The target is an ASCH domain-containing protein from the Patescibacteria group.

Target sequence: MKADISIGFASNLVPLILDGSKTLTYRIGDKYDFLQVGDEVDMRDSSNDKVFSKVKIVEKDYTIFKDLPTDKVGHEVYSSKEEQRATFEKYYGEVKDDDKILILGFTVIEKY

Starting minibinder: VNLTPLERRVYEFFRDRYSEDLGARMIRHAMRIMRAAGRPVDESSVDDLVDVMEALEDEFGAQ

Predicted complex (target, then binder):
Amino acid sequence: MKADISIGFASNLVPLILDGSKTLTYRIGDKYDFLQVGDEVDMRDSSNDKVFSKVKIVEKDYTIFKDLPTDKVGHEVYSSKEEQRATFEKYYGEVKDDDKILILGFTVIEKY
Amino acid sequence: VNLTPLERRVYEFFRDRYSEDLGARMIRHAMRIMRAAGRPVDESSVDDLVDVMEALEDEFGAQ
Repeated sequence: MKADISIGFASNLVPLILDGSKTLTYRIGDKYDFLQVGDEVDMRDSSNDKVFSKVKIVEKDYTIFKDLPTDKVGHEVYSSKEEQRATFEKYYGEVKDDDKILILGFTVIEKY
Repeated sequence: VNLTPLERRVYEFFRDRYSEDLGARMIRHAMRIMRAAGRPVDESSVDDLVDVMEALEDEFGAQ
């Protein structure tokens, strides 16, 4: 059994996850590599650490930053690749074109 | 990538989350944030740097 890890989200994304319009999350690095399609995981609001739903992972893909779409259905839209890079770099510092990006797709199975 | 002793102490908290290359970039970013806020960046800063990195991870939930 995996340790109790939840996936954190900014508060403004919580309603989008709950209403089903946001079904994808992108993550740089290896923190969530252990998740597999079929896994159930808690979603956490990062502003208050409250778990607001449980989801099932239904998609797991890898790409590199250069190839990451800016307008993929199920994810928030970036106005340009430059905006997407700036967003990532705000949190991670320098982001290189060949940095590995995990794409997780999910469906809500419980709301709290 | 060549981690300084301070950077390696911080990196050990994240070795299972990030490669040394990505981790070094993130740690240096956290150091820049701390310096811009007027906070010390030296061997006494390890816990503060870890906290900044954790906060950045949590805030990135917008992807």

Every structure and binding outcome here is computed, and none has been measured.

## Round 1

The binder's E57 forms a salt bridge with target K31. What would you expect E57A to do to binding?

Prediction: Probably weaken it, so the parent sequence stays. A57 only grazes target Y92, and the lost charge pair is the likely cost.

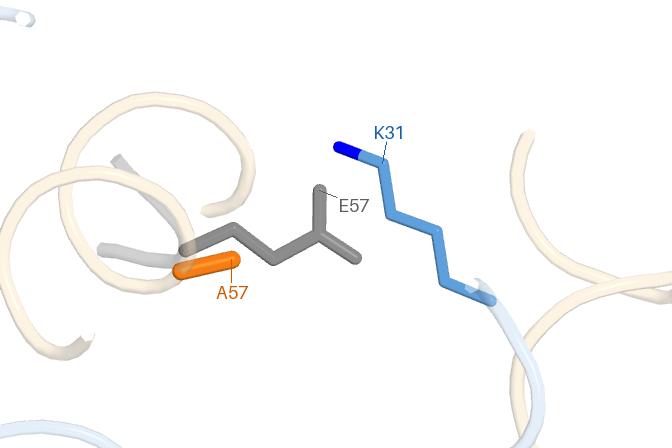
E57A beside target K31, with the old side chain gray, the new one orange and target residues blue. Here and below, any dashes link polar atoms that lie close in one sampled model; the discussion ignores those that don't recur across predictions.

## Round 2

The binder's R17, in helix 1, shares a backbone hydrogen bond with target D30 and rests against the likewise positive K31. Is R17D worth making?

Prediction: Probably, yes. A gain in binding is expected, and R17D enters the parent sequence. D17 bonds backbone to backbone with both D30 and K31, and binder E57 gains a salt bridge with target R27. An acid plausibly suits the neighboring lysine.

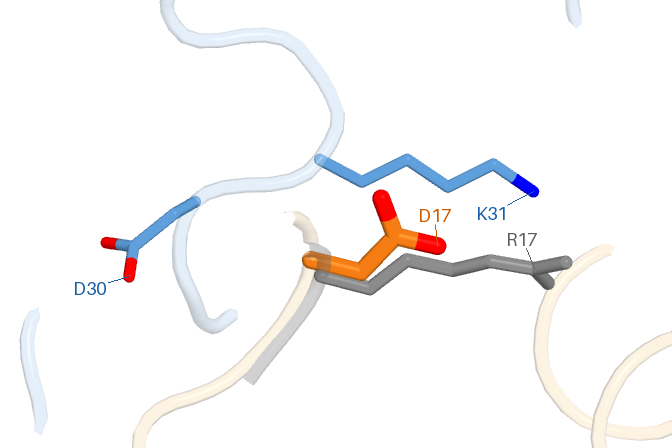
R17D with target D30 and K31.

## Round 3

The binder's R15 has no steady contact with the target. Does R15K improve binding, or is it a liability?

Prediction: Neither; it is about neutral, and is not kept. K15 also makes no lasting contact and preserves the charge, which probably explains the indifference.

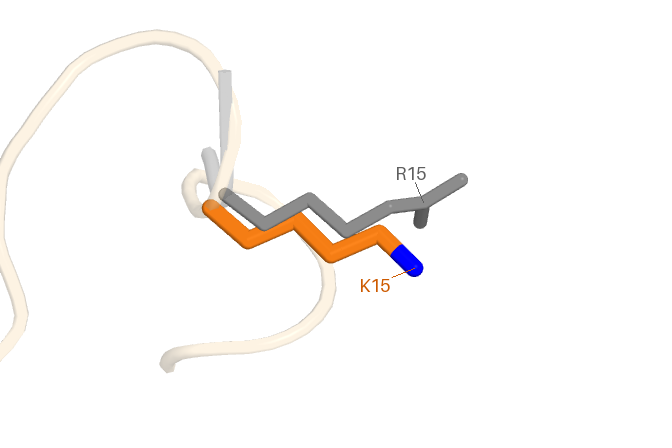
R15K, with no target residue near enough to draw.

## Round 4

In helix 2, binder R25 pairs with target D99, hydrogen-bonds to E94's backbone and lies against K96. Binder E57 pairs with target R27 and K31. Would R25Y with E57K bind better or worse than the parent sequence?

Prediction: Far worse, and both are dropped. No reliable binding arrangement emerges. Tyrosine cannot form arginine's salt bridge, and lysine would face positive residues; either could be responsible.

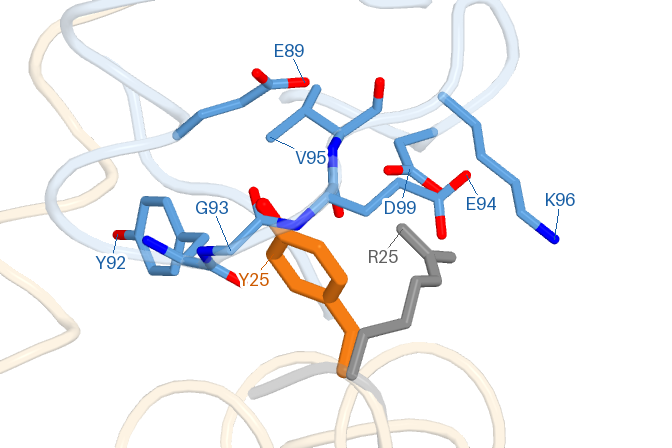
R25Y laid onto the parent's pose, near target E94, K96 and D99.

## Round 5

The binder's D17 makes backbone hydrogen bonds with target D30 and K31. What would you expect from D17T?

Prediction: Probably much weaker binding, so aspartate stays. T17 keeps the D30 bond but loses the one to K31. Aspartate's benefit seems to go beyond merely removing a positive charge.

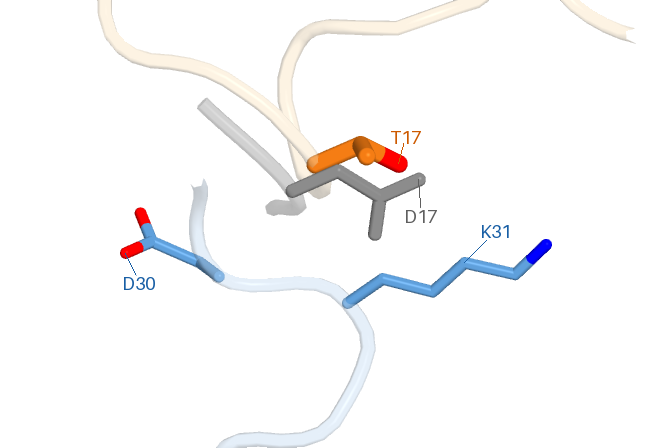
D17T with target D30 and K31.

## Round 6

In helix 3, binder D58 pairs with target R44 near D49, while binder F60 nestles against target F88, Y91 and Y92. Is D58R with F60L worthwhile?

Prediction: Probably not; binding is expected to fall, and neither is kept. R58 only brushes target S46 and S47, and L60 rests on target K90. Losing the R44 salt bridge may matter, but the replacements' effects cannot be separated.

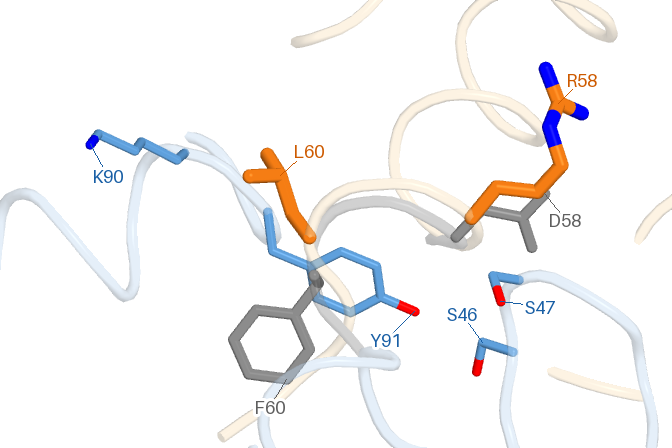
D58R and F60L with target S46, S47, K90 and Y91, the old binder laid onto the new pose.

## Round 7

Binder E57 pairs with target R27 and K31, and binder F60 touches target F88, Y91 and Y92. Does E57R with F60Y help or hurt?

Prediction: The pair is a liability and is discarded. The binder shifts, with R57 on target Y91 and Y60 on K90 and Y91, and binder D17 loses its backbone bonds. Charge reversal at 57 is a plausible cause, though tyrosine may contribute.

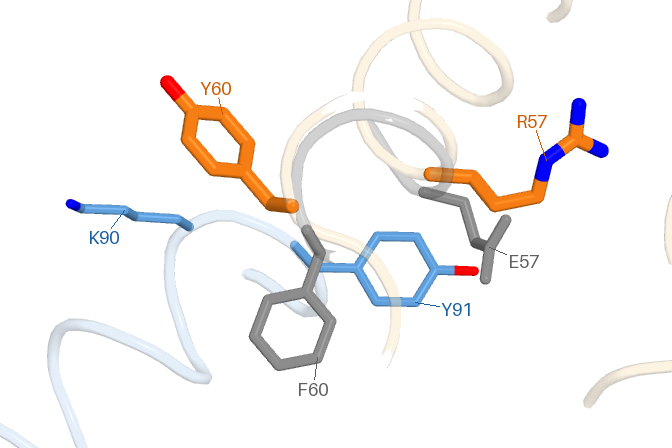
E57R and F60Y with target K90 and Y91, the old binder laid onto the new pose.

## Round 8

Binder R25 reaches target E94, K96 and D99, and binder F60 meets the target's aromatic patch. Would R25Q with F60L bind better or worse than the parent sequence?

Prediction: Far worse, so the parent stands. The binder cannot be placed with confidence. Neutral glutamine would forfeit the D99 salt bridge, although leucine's share of the loss is unknown.

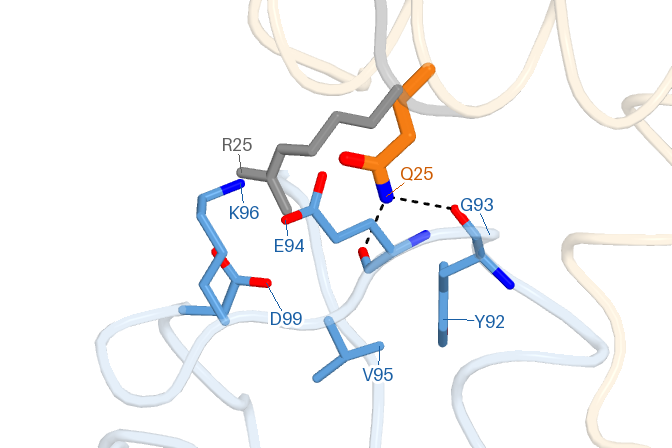
R25Q near target E94, K96 and D99.

## Round 9

Binder L22 sits against target I28, a helical turn from binder R25 and its salt bridge with target D99. What would you expect L22F with R25Y to do?

Prediction: Probably weaken binding greatly; neither is retained. No dependable complex is found. Two bulky rings may crowd this face of helix 2, and the charge pair would be gone.

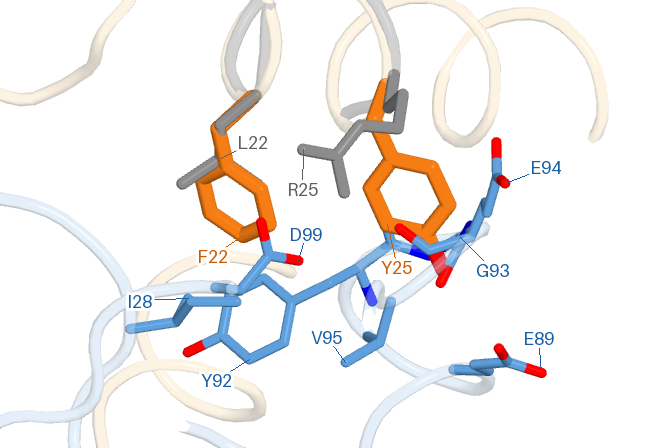
L22F and R25Y laid onto the parent's pose, near target I28, E94 and D99.

## Round 10

In helix 3, binder L56 touches target Y91, and binder A62 touches target F9 and L13. Are L56I and A62V together worth it?

Prediction: Probably not; binding is expected to drop, and both are set aside. I56 contacts Y91 and Y92, while V62 keeps only L13. The contacts offer little explanation, though both new residues branch near the backbone, which helices tend to disfavor.

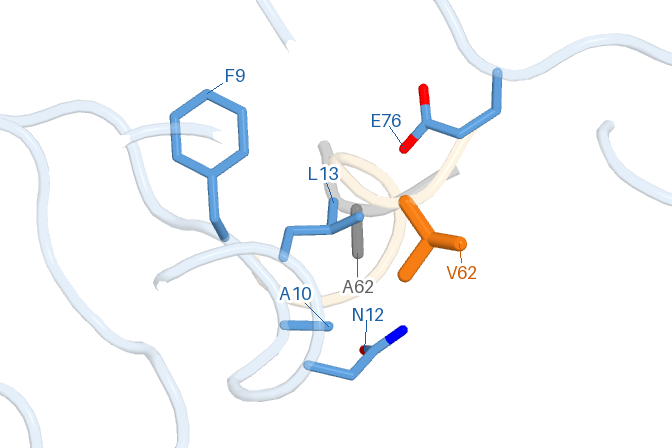
A62V near target F9, A10 and L13.

## Round 11

Binder D17 bonds to the backbone of target D30 and K31, and binder L22 leans on target I28. Is D17R with L22Q an improvement or a liability?

Prediction: A liability, so the parent is unchanged. R17 returns a positive charge beside K31 and loses that backbone bond, while Q22 only skims I28 and its neighbors. Round 2 implicates arginine; reduced hydrophobic packing may add to the cost.

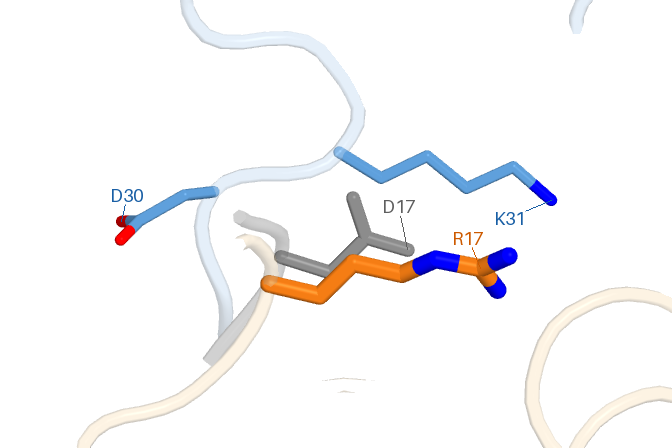
D17R with target D30 and K31.

## Round 12

The binder's M26, in helix 2, lies against target Y92. Would the M26Q variant bind better or worse than the parent sequence?

Prediction: Far worse, and methionine stays. Q26 still touches Y92, but binder D17 loses its bond to target K31, and binder E57 its pairing with target R27. A polar amide probably suits this aromatic surface less than methionine's greasy chain.

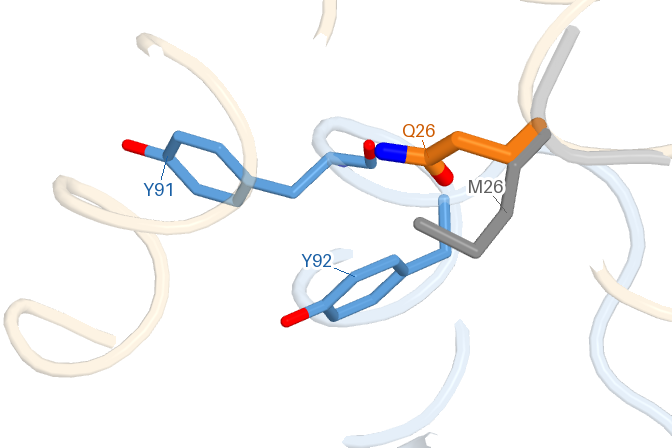
M26Q with target Y91 and Y92.

## Round 13

Binder R25 engages target D99 and the E94 backbone, while binder E59 rests on target Y91. What would you expect from R25K with E59M?

Prediction: Probably much weaker binding, and neither is carried forward. The binder's placement becomes uncertain. Lysine keeps the charge but lacks arginine's broad hydrogen-bonding head, which may matter, although E59M could also be responsible.

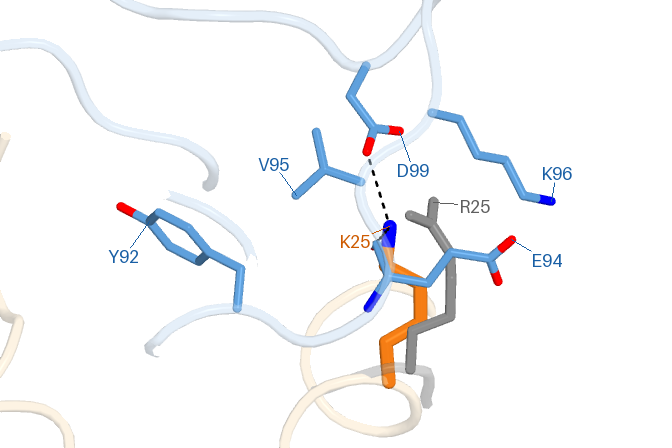
R25K near target E94, K96 and D99.

## Round 14

The binder's H29, in helix 2, hydrogen-bonds to the backbone of target K90 and fits against K90 through G93. Is H29R worth making?

Prediction: Probably not; a large fall in binding is expected, so histidine stays. R29 keeps the hydrogen bond but loses contact with Y91 and Y92. A compact ring likely fits this helix end better than a long, charged chain.

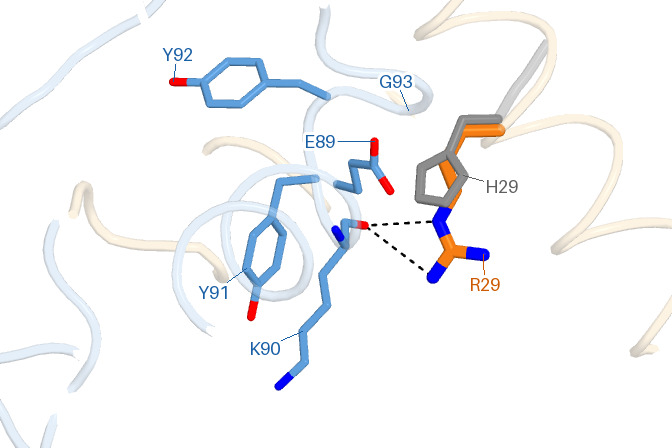
H29R beside target E89 through G93.

## Round 15

In helix 3, binder A55 has no steady target contact, while binder F60 touches target F88, Y91 and Y92. Does A55R with F60A help or hurt?

Prediction: It improves binding, and both enter the parent sequence. R55 forms a salt bridge with target D49 and hydrogen-bonds to S46's backbone, despite the positive R44 nearby. A60 still touches Y91 and Y92, and binder D58 gains a hydrogen bond to S46. The new polar contacts or the smaller side chain could explain the gain; neither replacement is tested alone.

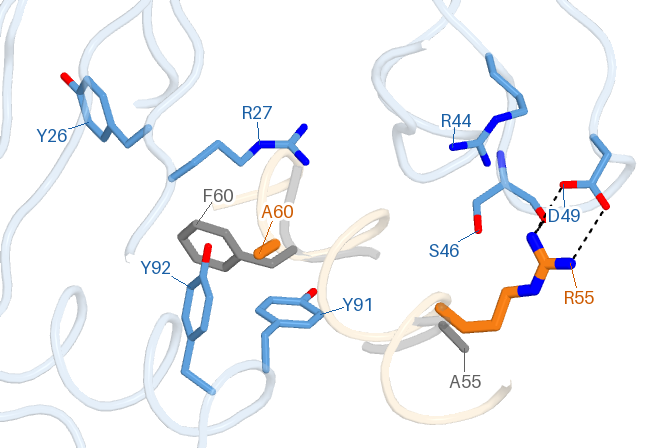
A55R and F60A near target R44, S46, D49, Y91 and Y92.

## Round 16

Binder D17 bonds to the backbone of target D30 and K31, and binder A62 touches target L13. Would D17P with A62D bind better or worse than the parent sequence?

Prediction: Far worse, and both are dropped. P17 loses the K31 bond, D62 remains against L13, and binder E57 loses its links to target R27 and Y32. Proline's missing backbone NH and a charge against leucine are both plausible costs.

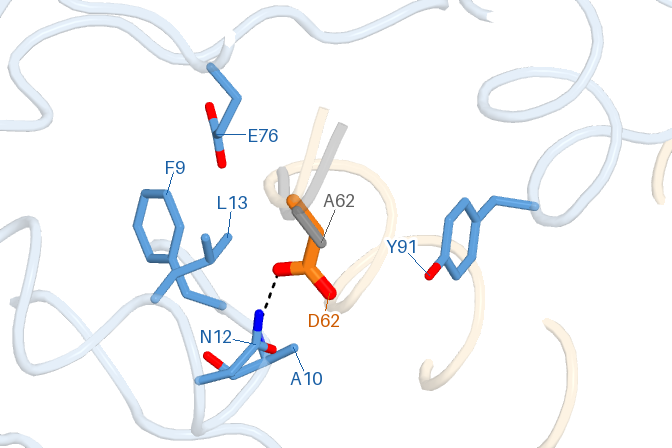
A62D near target F9, L13 and E76.

## What the target wants

The best design comes from round 15 and carries R17D, A55R and F60A. It is predicted to bind far better than the starting minibinder, with a confidently modelled interface.

Final sequence: VNLTPLERRVYEFFRDDYSEDLGARMIRHAMRIMRAAGRPVDESSVDDLVDVMERLEDEAGAQ

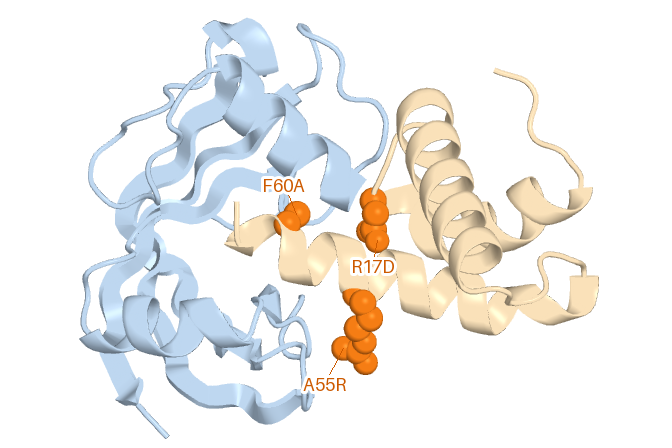
The final complex, with the target pale blue, the binder pale orange and the changed side chains as orange spheres.

The predictions favor acids at binder positions 17 and 57, facing the target's K31 and, for 57, R27. Against the target's Y91 and Y92 region, they favor methionine at binder 26 and histidine at 29. Single replacements support each of these choices.

Evidence from paired replacements is less certain. It favors binder R25 toward target D99, R55 toward D49 and D58 toward R44, with binder L22 on target I28, L56 on Y91 and A62 on L13. Binder position 60 needs no ring, at least when alanine there accompanies R55.

The predictions argue against positive charges facing target K31, polar replacements at the hydrophobic contacts, and arginine at binder 29. They also discourage giving up binder R25: every variant lacking it loses a reliable placement, even the one with lysine.